Design review: a minibinder for the Hpt domain of an Oxynema protein

The most distinctive residue at this site is a histidine: in Hpt domains, a conserved histidine carries the phosphate in signal relay. The target is an Hpt domain-containing protein from Oxynema, and the binder is a small helical protein of 68 residues. Everything below, structures and effects alike, was computed, with each effect judged by how favorably a prediction model rated the interface; nothing was measured.

Target sequence: MFDFERLEEISGGDLEFQREILEAFLEDSRETLVRVRQSWQSQDAGAIADGAHQIKGSSSNVGASSIQKIALELESQAKQGNLTDTLACIEGLEEQLDGVSLFIRERLSA
Starting binder sequence: LKKLTPKQRKKVRKARVRFWRRFNYYTSNGISPEDAVALILEELDDDDYDPNEYFDLLRFLAALAAAA

Predicted starting complex, target first:
């Protein structure tokens, strides 16, 4: 799910910052994914690809390796106009983002 | 081992998140990681941050550029 070495590198071991950056990532990615699902319903492949590109970039720099891989696939499928396979990627991203929420609670829960 | 106060650490963490979002905005619009960091650095004002806060933010931005 995560490259923990990457997350430690950008956070300098500051657990409050790790929580804050992952919460921001979760918030931004879920917001983007809502728009992507709406774009899937309206068959707007360009908007799907744009949202996937945004999630891919932000996931890379926080070390969310699994999300980064799914976002790359979603972007590729949307650019090819393959909307059937893009739905599976969207659902996979929703599942992985739920996993991030669980990780935040478990790591930072007192 | 440099000591930021709890208030300074909170201030720096908020700035890091803001800069991370700005970095993502720039790079998602085709700006190179290096140029994105340069744009963010132009917005840093020495009067807003003491030297230890400033170095912390520089290290963070360097880490973002290296990861991209």
């Amino acid at each position: 799910m995560f490259d923990f070495e990457r997350l430690e590198e950008i956070s300098g071991g500051d657990l409050e910052f790790q929580r804050e950056i992952l919460e921001a990532f979760l918030e931004d990615s879920r917001e983007t994914l809502v728009r992507v699902r709406q774009s899937w319903q309206s068959q707007d492949a360009g908007a799907i690809a744009d949202g996937a590109h945004q999630i891919k970039g932000s996931s890379s720099n926080v070390g969310a390796s699994s999300i980064q891989k799914i976002a790359l696939e979603l972007e590729s499928q949307a650019k090819q106009g393959n909307l059937t396979d893009t739905l599976a990627c969207i659902e996979g991203l929703e599942e992985q983002l739920d996993g991030v929420s669980l990780f935040i609670r478990e790591r930072l829960s007192a | 081992l440099k000591k930021l106060t709890p208030k300074q650490r909170k201030k720096v963490r908020k700035a890091r998140v803001r800069f991370w979002r700005r970095f993502n905005y720039y790079t998602s619009n085709g700006i190179s990681p290096e140029d994105a960091v340069a744009l963010i650095l132009e917005e840093l004002d020495d009067d807003d941050y003491d030297p230890n806060e400033y170095f912390d933010l520089l290290r963070f931005l360097a880490a973002l550029a290296a990861a991209a």

That histidine is the target's His53. Near it lie a greasy patch (Ile21, Ala24, Phe25, Val62) and an acidic stretch (Asp14, Glu16, Glu20, Glu27, Asp28). In the starting model, helix 1 of the binder set Trp20 into the greasy patch and placed Arg13 and Arg21 against the acids. Helix 3 added Phe60, which sat against the target's Ile10 and Phe17.

Mutant 1. Arg16→Trp, Arg21→Ala and Phe23→Tyr, all in helix 1, were together predicted to diminish binding sharply, so the start remained the current lead. Arg16 had rested on the target's Phe17, Arg21 had formed salt bridges with Glu27 and Asp28, and Phe23 had made only slight contact with Asn61. The new side chains could not be placed reliably. Alanine has no charge to offer those acids, which may be part of the loss.

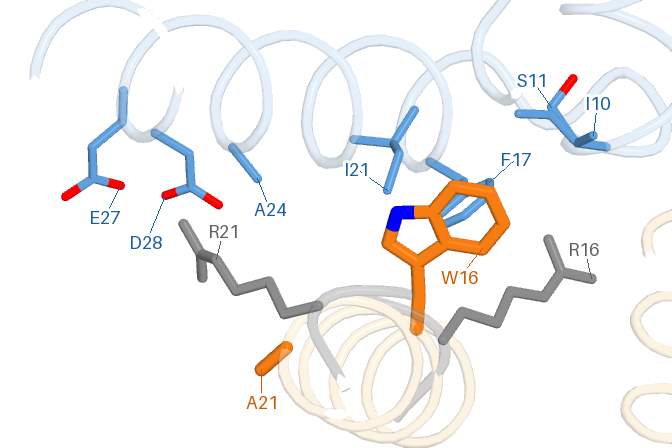
Arg16→Trp and Arg21→Ala laid onto the earlier design's pose, with old side chains gray, new ones orange and target residues including Phe17, Glu27 and Asp28 blue. Throughout, dashed lines are the polar contacts of just the one model drawn; a bond that most other predictions lack is treated as absent in the text.

Mutant 2. Arg16→Lys and Arg21→Ser were predicted to diminish binding sharply, and the current lead stood. Lysine kept the positive charge at position 16, near the target's Phe17, while serine removed it at position 21, opposite Glu27 and Asp28. The model was unsure of the new arrangement, but the missing charge at 21 is a plausible contributor.

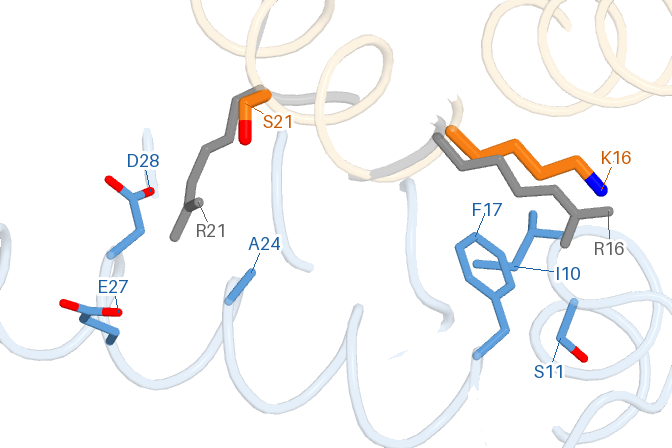
Arg16→Lys and Arg21→Ser beside target residues including Phe17, Ala24, Glu27 and Asp28.

Mutant 3. Arg16→Phe, Val17→Lys and Trp20→Lys were predicted to diminish binding sharply; the current lead did not change. Trp20 had filled the patch formed by the target's Ile21, Ala24, Phe25 and Val62, with a hydrogen bond to Asn61, and Val17 had lain against Phe17 and Glu20. No dependable pose emerged for the replacements. A charged lysine probably suits that greasy patch poorly.

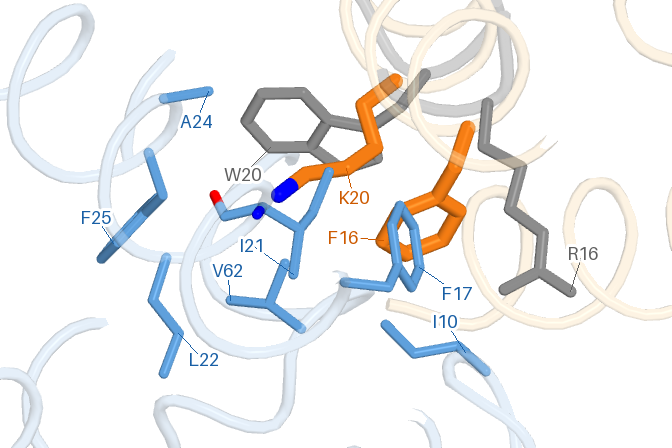
Trp20→Lys and Arg16→Phe laid onto the earlier design's pose, near target residues including Phe17, Ile21, Phe25 and Val62.

Mutant 4. Arg16→Gly, Ser28→Ala and Ala67→Glu were together predicted to boost binding, and this became the current lead. Gly16 made only marginal contact with the target's Phe17 and Ile21. Ala28 gained a hydrogen bond from its backbone to His53, and Glu67, in helix 3, still lay against Arg6. Elsewhere in helix 3, Arg59's side chain now hydrogen-bonded to the backbone of Glu9 and Ile10, and Ala63 met Glu9. These gains may explain the improvement, but no single mutation can be credited.

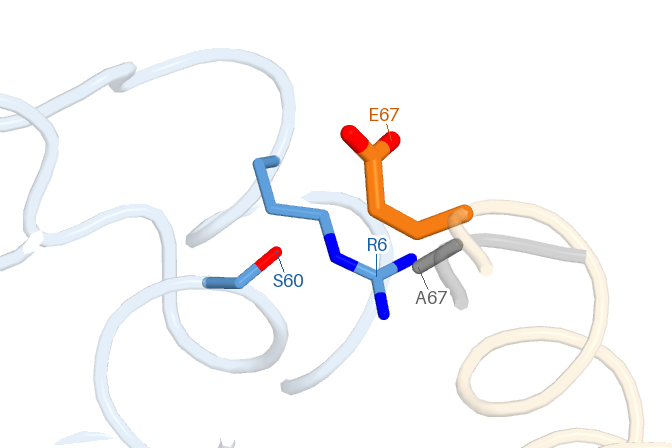
Ala67→Glu beside the target's Arg6 and Ser60.

Mutant 5. Val17→Arg, Asn24→His and Ala28→Gln were predicted to diminish binding sharply, leaving the current lead in place. Val17 had touched the target's Glu20, Asn24 had hydrogen-bonded to Asn61 while resting on Ser58, and Ala28's backbone had bonded to His53. The replacements had no trustworthy placement. All are larger than the residues they replaced, so crowding is possible, though the contacts cannot confirm it.

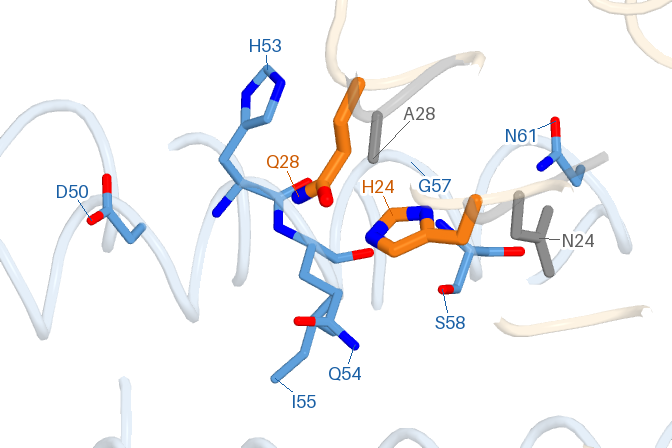
Asn24→His and Ala28→Gln beside target residues including His53, Gln54, Ser58 and Asn61.

Mutant 6. Trp20→Phe, in helix 1, and Asn52→Ser, in helix 3, were predicted to boost binding, and the pair was carried forward as the current lead. Phe20 stayed on the target's Ile21, Ala24, Phe25 and Val62 but gave up tryptophan's contacts with Ser58 and Asn61, including the hydrogen bond. The binder's Phe23 now lay against Asn61. Residue 52 touched nothing before or after. A smaller aromatic ring may suit the patch better, though the two mutations were not separated.

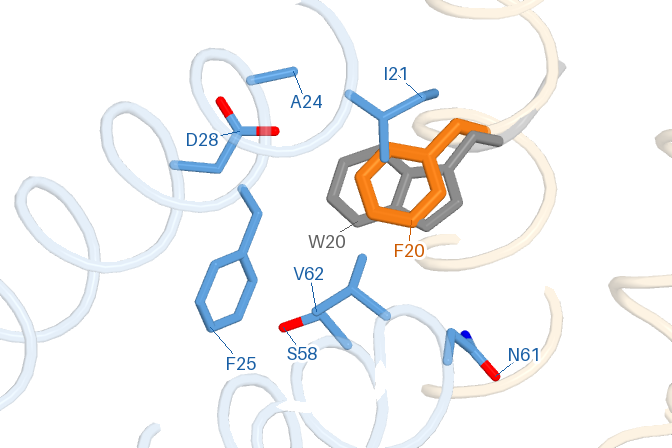
Trp20→Phe beside target residues including Ile21, Ala24, Phe25, Asn61 and Val62.

Mutant 7. Val17→His, Arg59→Leu and Ala66→Arg were predicted to diminish binding sharply, so the current lead was kept. His17 hydrogen-bonded to the target's Glu20 and Glu27, and Arg66 formed a salt bridge with Glu9. Leu59, however, lost the hydrogen bonds to the backbone of Glu9 and Ile10. Arg13 exchanged its salt bridge with Glu20 for one with Glu16. Leucine's side chain cannot hydrogen-bond, and that loss may have outweighed the new polar contacts.

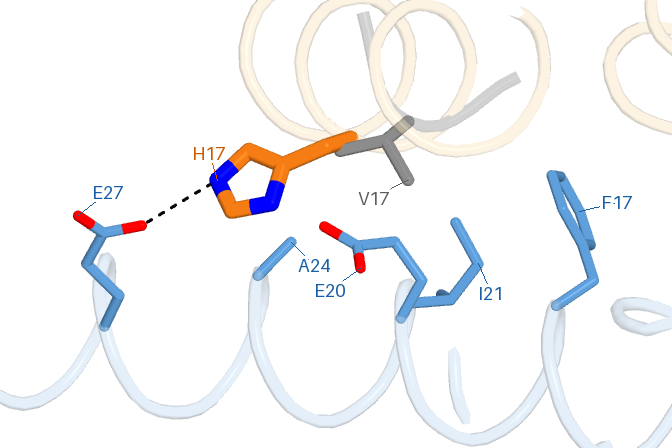
Val17→His beside the target's Phe17, Glu20, Ile21, Ala24 and Glu27.

Mutant 8. Val17→Trp, Arg59→His and Phe60→Tyr were predicted to diminish binding sharply, and the current lead held. Val17 had touched the target's Glu20, Arg59 had bonded to the backbone of Glu9 and Ile10, and Phe60 had sat among Ile10, Phe17 and Ile21. The new contacts were not resolved with any confidence. Tryptophan is far bulkier than valine and may simply not fit.

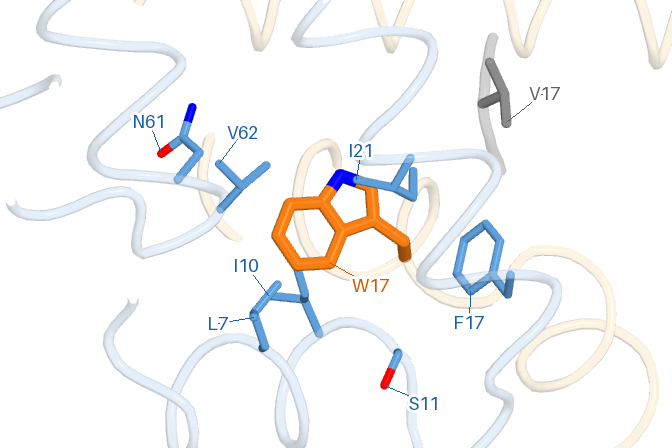
Val17→Trp laid onto the earlier design's pose, near target residues including Ile10, Phe17, Ile21 and Val62.

Mutant 9. Phe20→Leu, Arg21→Tyr and Ala63→Glu were predicted to diminish binding sharply; the current lead was retained. Phe20 had covered the greasy patch, Arg21 had paired with the target's Glu27 and Asp28, and Ala63 had hydrogen-bonded through its backbone to Arg6 while resting on Glu9 and Ile10. The model could not settle the replacements. Tyrosine lacks arginine's positive charge, a likely handicap beside those acids.

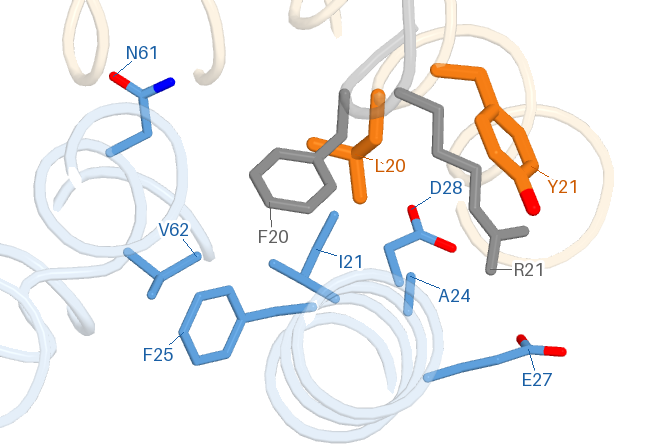
Phe20→Leu and Arg21→Tyr laid onto the earlier design's pose, near target residues including Ile21, Phe25, Glu27 and Asp28.

Mutant 10. Arg9→Gln, Arg13→Lys and Ala28→Pro, all in helix 1, were predicted to diminish binding sharply, and the current lead remained. Gln9 lost a slight contact with the target's Asp14. Lys13 formed salt bridges with Asp14 and Glu16 but no longer reached Glu20, while Pro28 rested on His53 and Gln54. These contacts do not account for so large a drop. Proline often disturbs helices, which is one possible cause.

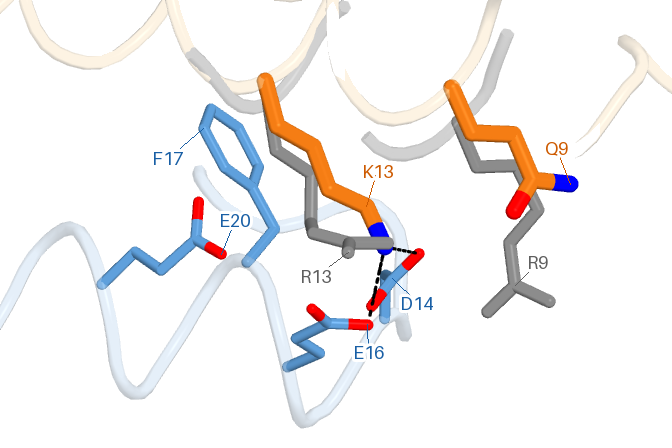
Arg13→Lys and Arg9→Gln beside the target's Asp14, Glu16, Phe17 and Glu20.

Mutant 11. Arg21→Ile, Arg59→Trp and Phe60→Ile were predicted to diminish binding sharply, without displacing the current lead. Lost from view were Arg21's salt bridges with the target's Glu27 and Asp28, Arg59's hydrogen bonds to the backbone of Glu9 and Ile10, and Phe60's place against Phe17. The new positions were too uncertain to read. Isoleucine cannot answer the acids at position 21, which probably hurt.

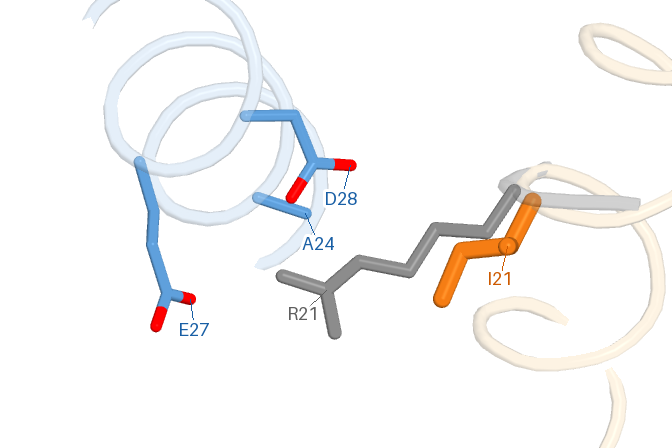
Arg21→Ile laid onto the earlier design's pose, near the target's Ala24, Glu27 and Asp28.

Mutant 12. Phe20→Met, Arg59→Glu and Glu67→Ile were predicted to diminish binding plainly, though not drastically, and the current lead stayed. Met20 kept only the target's Ile21, giving up Ala24, Phe25 and Val62. Glu59 lost the bonds to the backbone of Glu9 and Ile10, and Ile67 lost a hydrogen bond to Ser60. Methionine has no aromatic ring to spread over the patch, a probable part of the cost.

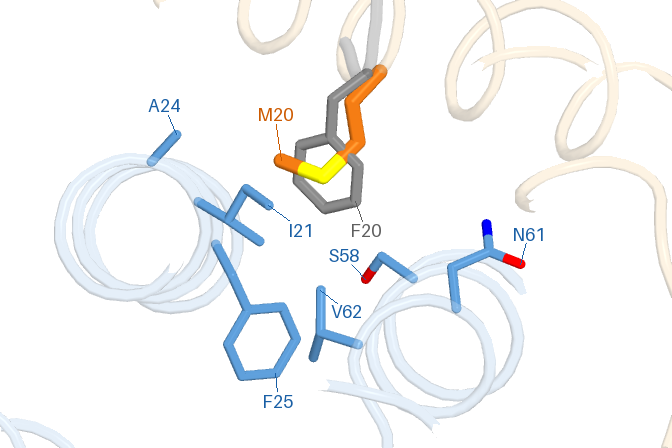
Phe20→Met beside target residues including Ile21, Ala24, Phe25 and Val62.

Mutant 13. Val17→Ile, Arg59→Met and Phe60→His were predicted to diminish binding sharply, so nothing was carried into the current lead. Val17 had touched the target's Glu20, Arg59 had held the backbone of Glu9 and Ile10, and Phe60 had lain on Ile10, Phe17 and Ile21. The replacement contacts were unclear. Histidine is more polar than phenylalanine and probably less at home among those greasy residues.

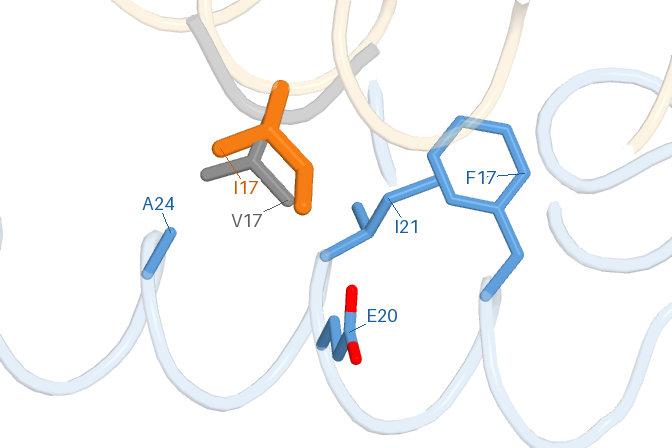
Val17→Ile beside the target's Phe17, Glu20, Ile21 and Ala24.

Mutant 14. Arg59→Tyr and Phe60→Tyr, neighbors in helix 3, were predicted to diminish binding sharply, and the current lead was unchanged. Tyr59 made no lasting contact, losing the bonds to the backbone of the target's Glu9 and Ile10. Tyr60 kept Ile10 but lost Phe17 and Ile21. Ala63 also lost its backbone hydrogen bond to Arg6. Tyrosine's added polar group may be unwelcome at position 60.

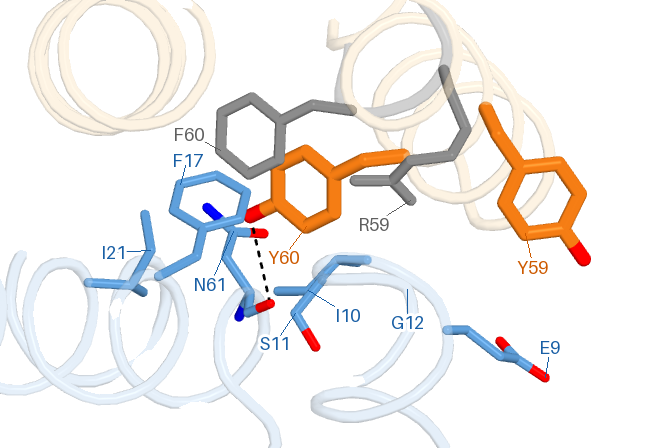
Phe60→Tyr and Arg59→Tyr beside target residues including Glu9, Ile10, Phe17 and Ile21.

Mutant 15. Arg13→Leu, Lys14→Ile and Glu67→Lys were predicted to diminish binding sharply, and the current lead survived. Arg13 had formed a salt bridge with the target's Glu20 and lain along Glu16 and Phe17, Lys14 had grazed Glu20, and Glu67 had hydrogen-bonded to Ser60. No firm pose was available afterward. Two positive charges vanished beside an acidic surface, a reasonable suspect.

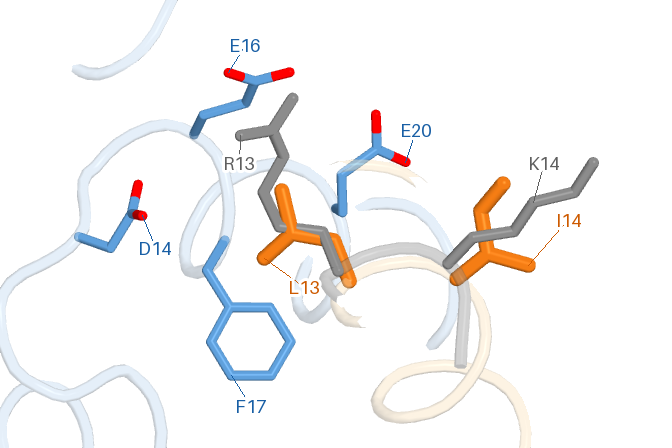
Arg13→Leu and Lys14→Ile beside the target's Asp14, Glu16, Phe17 and Glu20.

Mutant 16. Lys2→Pro and Asp47→Glu, both in loops, and Glu67→Gly, in helix 3, were predicted to boost binding, and the trio became the current lead. Residues 2 and 47 touched nothing before or after. Gly67 gave up the hydrogen bond to the target's Ser60, keeping only faint contact there and with Arg6. Arg13 shifted from its salt bridge with Glu20 toward Asp14. The contacts do not explain the gain.

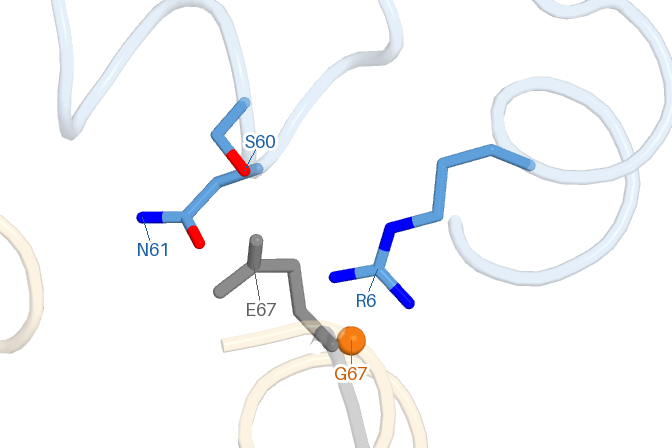
Glu67→Gly beside the target's Arg6, Ser60 and Asn61.

Mutant 17. Arg13→Lys and Arg59→Tyr were predicted to diminish binding, a plain loss but not a drastic one, and the current lead was kept. Lys13 preserved the salt bridge with the target's Asp14 and the contacts with Glu16, Phe17 and Glu20. Tyr59 lost the hydrogen bonds to the backbone of Glu9 and Ile10. The damage therefore seems likelier to lie at position 59, though the mutations were not tested apart.

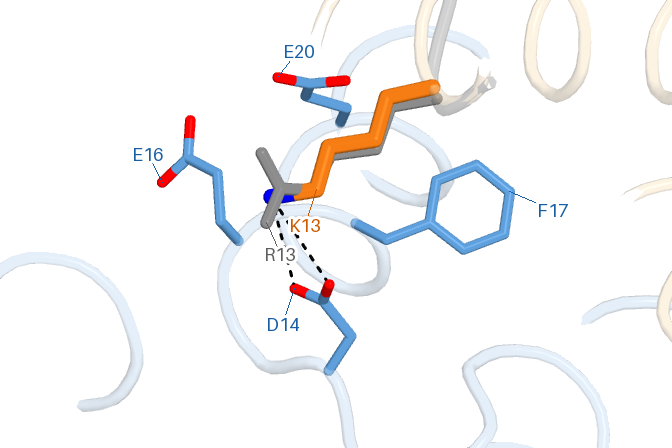
Arg13→Lys beside the target's Asp14, Glu16, Phe17 and Glu20.

Mutant 18. Arg21→Tyr, Phe60→Leu and Ala63→Leu were predicted to diminish binding sharply, and the current lead went on unaltered. Arg21 had paired with the target's Glu27 and Asp28, Phe60 had covered Ile10, Phe17 and Ile21, and Ala63 had bonded through its backbone to Arg6. The new side chains had no reliable position. The loss of charge at 21 again offers a partial explanation.

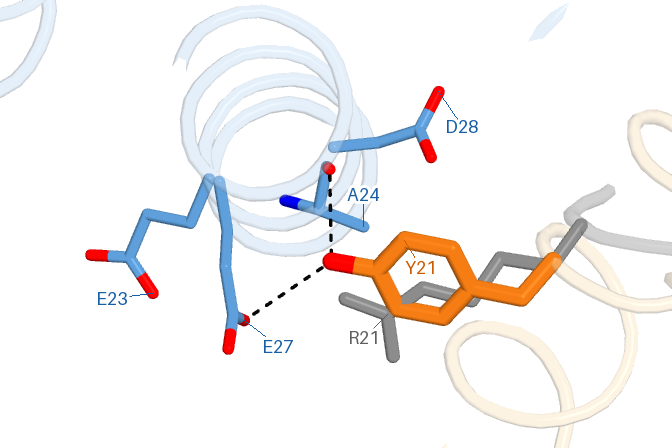
Arg21→Tyr beside the target's Glu23, Ala24, Glu27 and Asp28.

Mutant 19. Arg21→Phe, Ala28→Pro and Phe60→Leu were predicted to diminish binding sharply, and the current lead was not replaced. Arg21's salt bridges with the target's Glu27 and Asp28, Ala28's contact with Gln54 and Phe60's greasy contacts were all put at risk, with no confident view of what followed. Phenylalanine is uncharged, so it could not replace arginine's pairing with the acids.

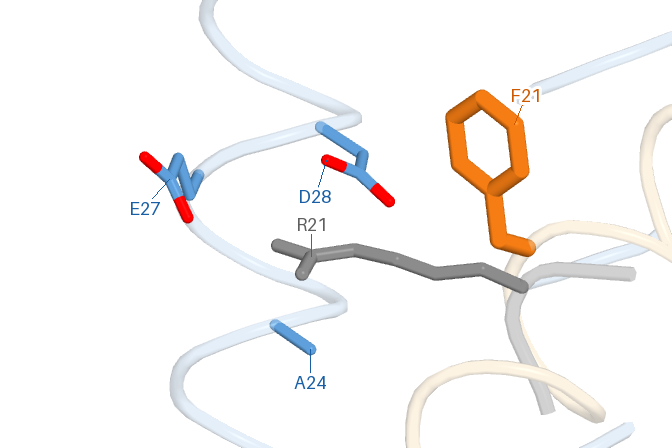
Arg21→Phe laid onto the earlier design's pose, near the target's Ala24, Glu27 and Asp28.

The overall best was mutant 16, predicted to bind far better than the start. It carries Lys2→Pro, Arg16→Gly, Trp20→Phe, Ser28→Ala, Asp47→Glu, Asn52→Ser and Ala67→Gly.

Final binder sequence: LPKLTPKQRKKVRKAGVRFFRRFNYYTANGISPEDAVALILEELDDEDYDPSEYFDLLRFLAALAAGA

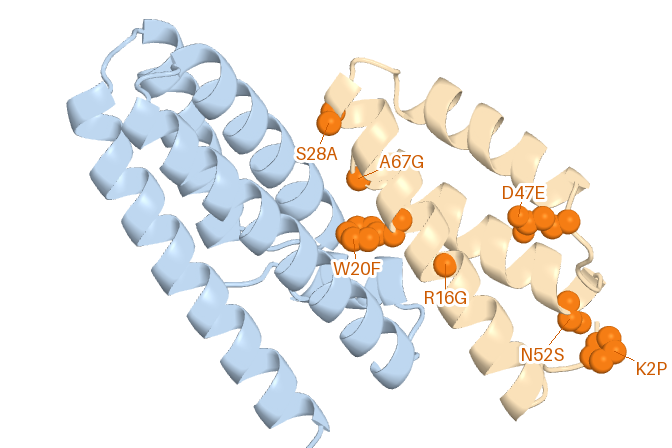
The whole final complex, with the target pale blue, the binder pale orange and the side chains that differ from the start shown as orange spheres.

What this target wants from a binder, as far as the predictions show, is a greasy center flanked by positive charge. At position 20 they favor phenylalanine over the target's Ile21, Ala24, Phe25 and Val62; mutants with lysine, leucine or methionine there all fell back. Position 60 favors phenylalanine too, against Ile10, Phe17 and Ile21, and tyrosine, histidine, isoleucine and leucine all appeared in weakened mutants.

Arginine is favored at 21, facing Glu27 and Asp28, and at 59, where its side chain bonds to the backbone of Glu9 and Ile10. No replacement at either position came through in a successful mutant. Arginine also serves at 13, near Asp14; lysine can keep that salt bridge, but its own effect remains unsettled.

Small residues are the safer choice at 16, 28 and 63, and valine at 17, where both larger and charged substitutes accompanied losses. Asn24, bonded to Asn61, is best left alone, though only histidine was tried there. Position 67 is less clear: glutamate and then glycine each arrived with gains, while isoleucine and lysine came with losses. Most mutations were tested in company, so these preferences are leads to test singly, not settled rules. Above all, the predictions advise against removing charge opposite the acids or putting it into the greasy patch.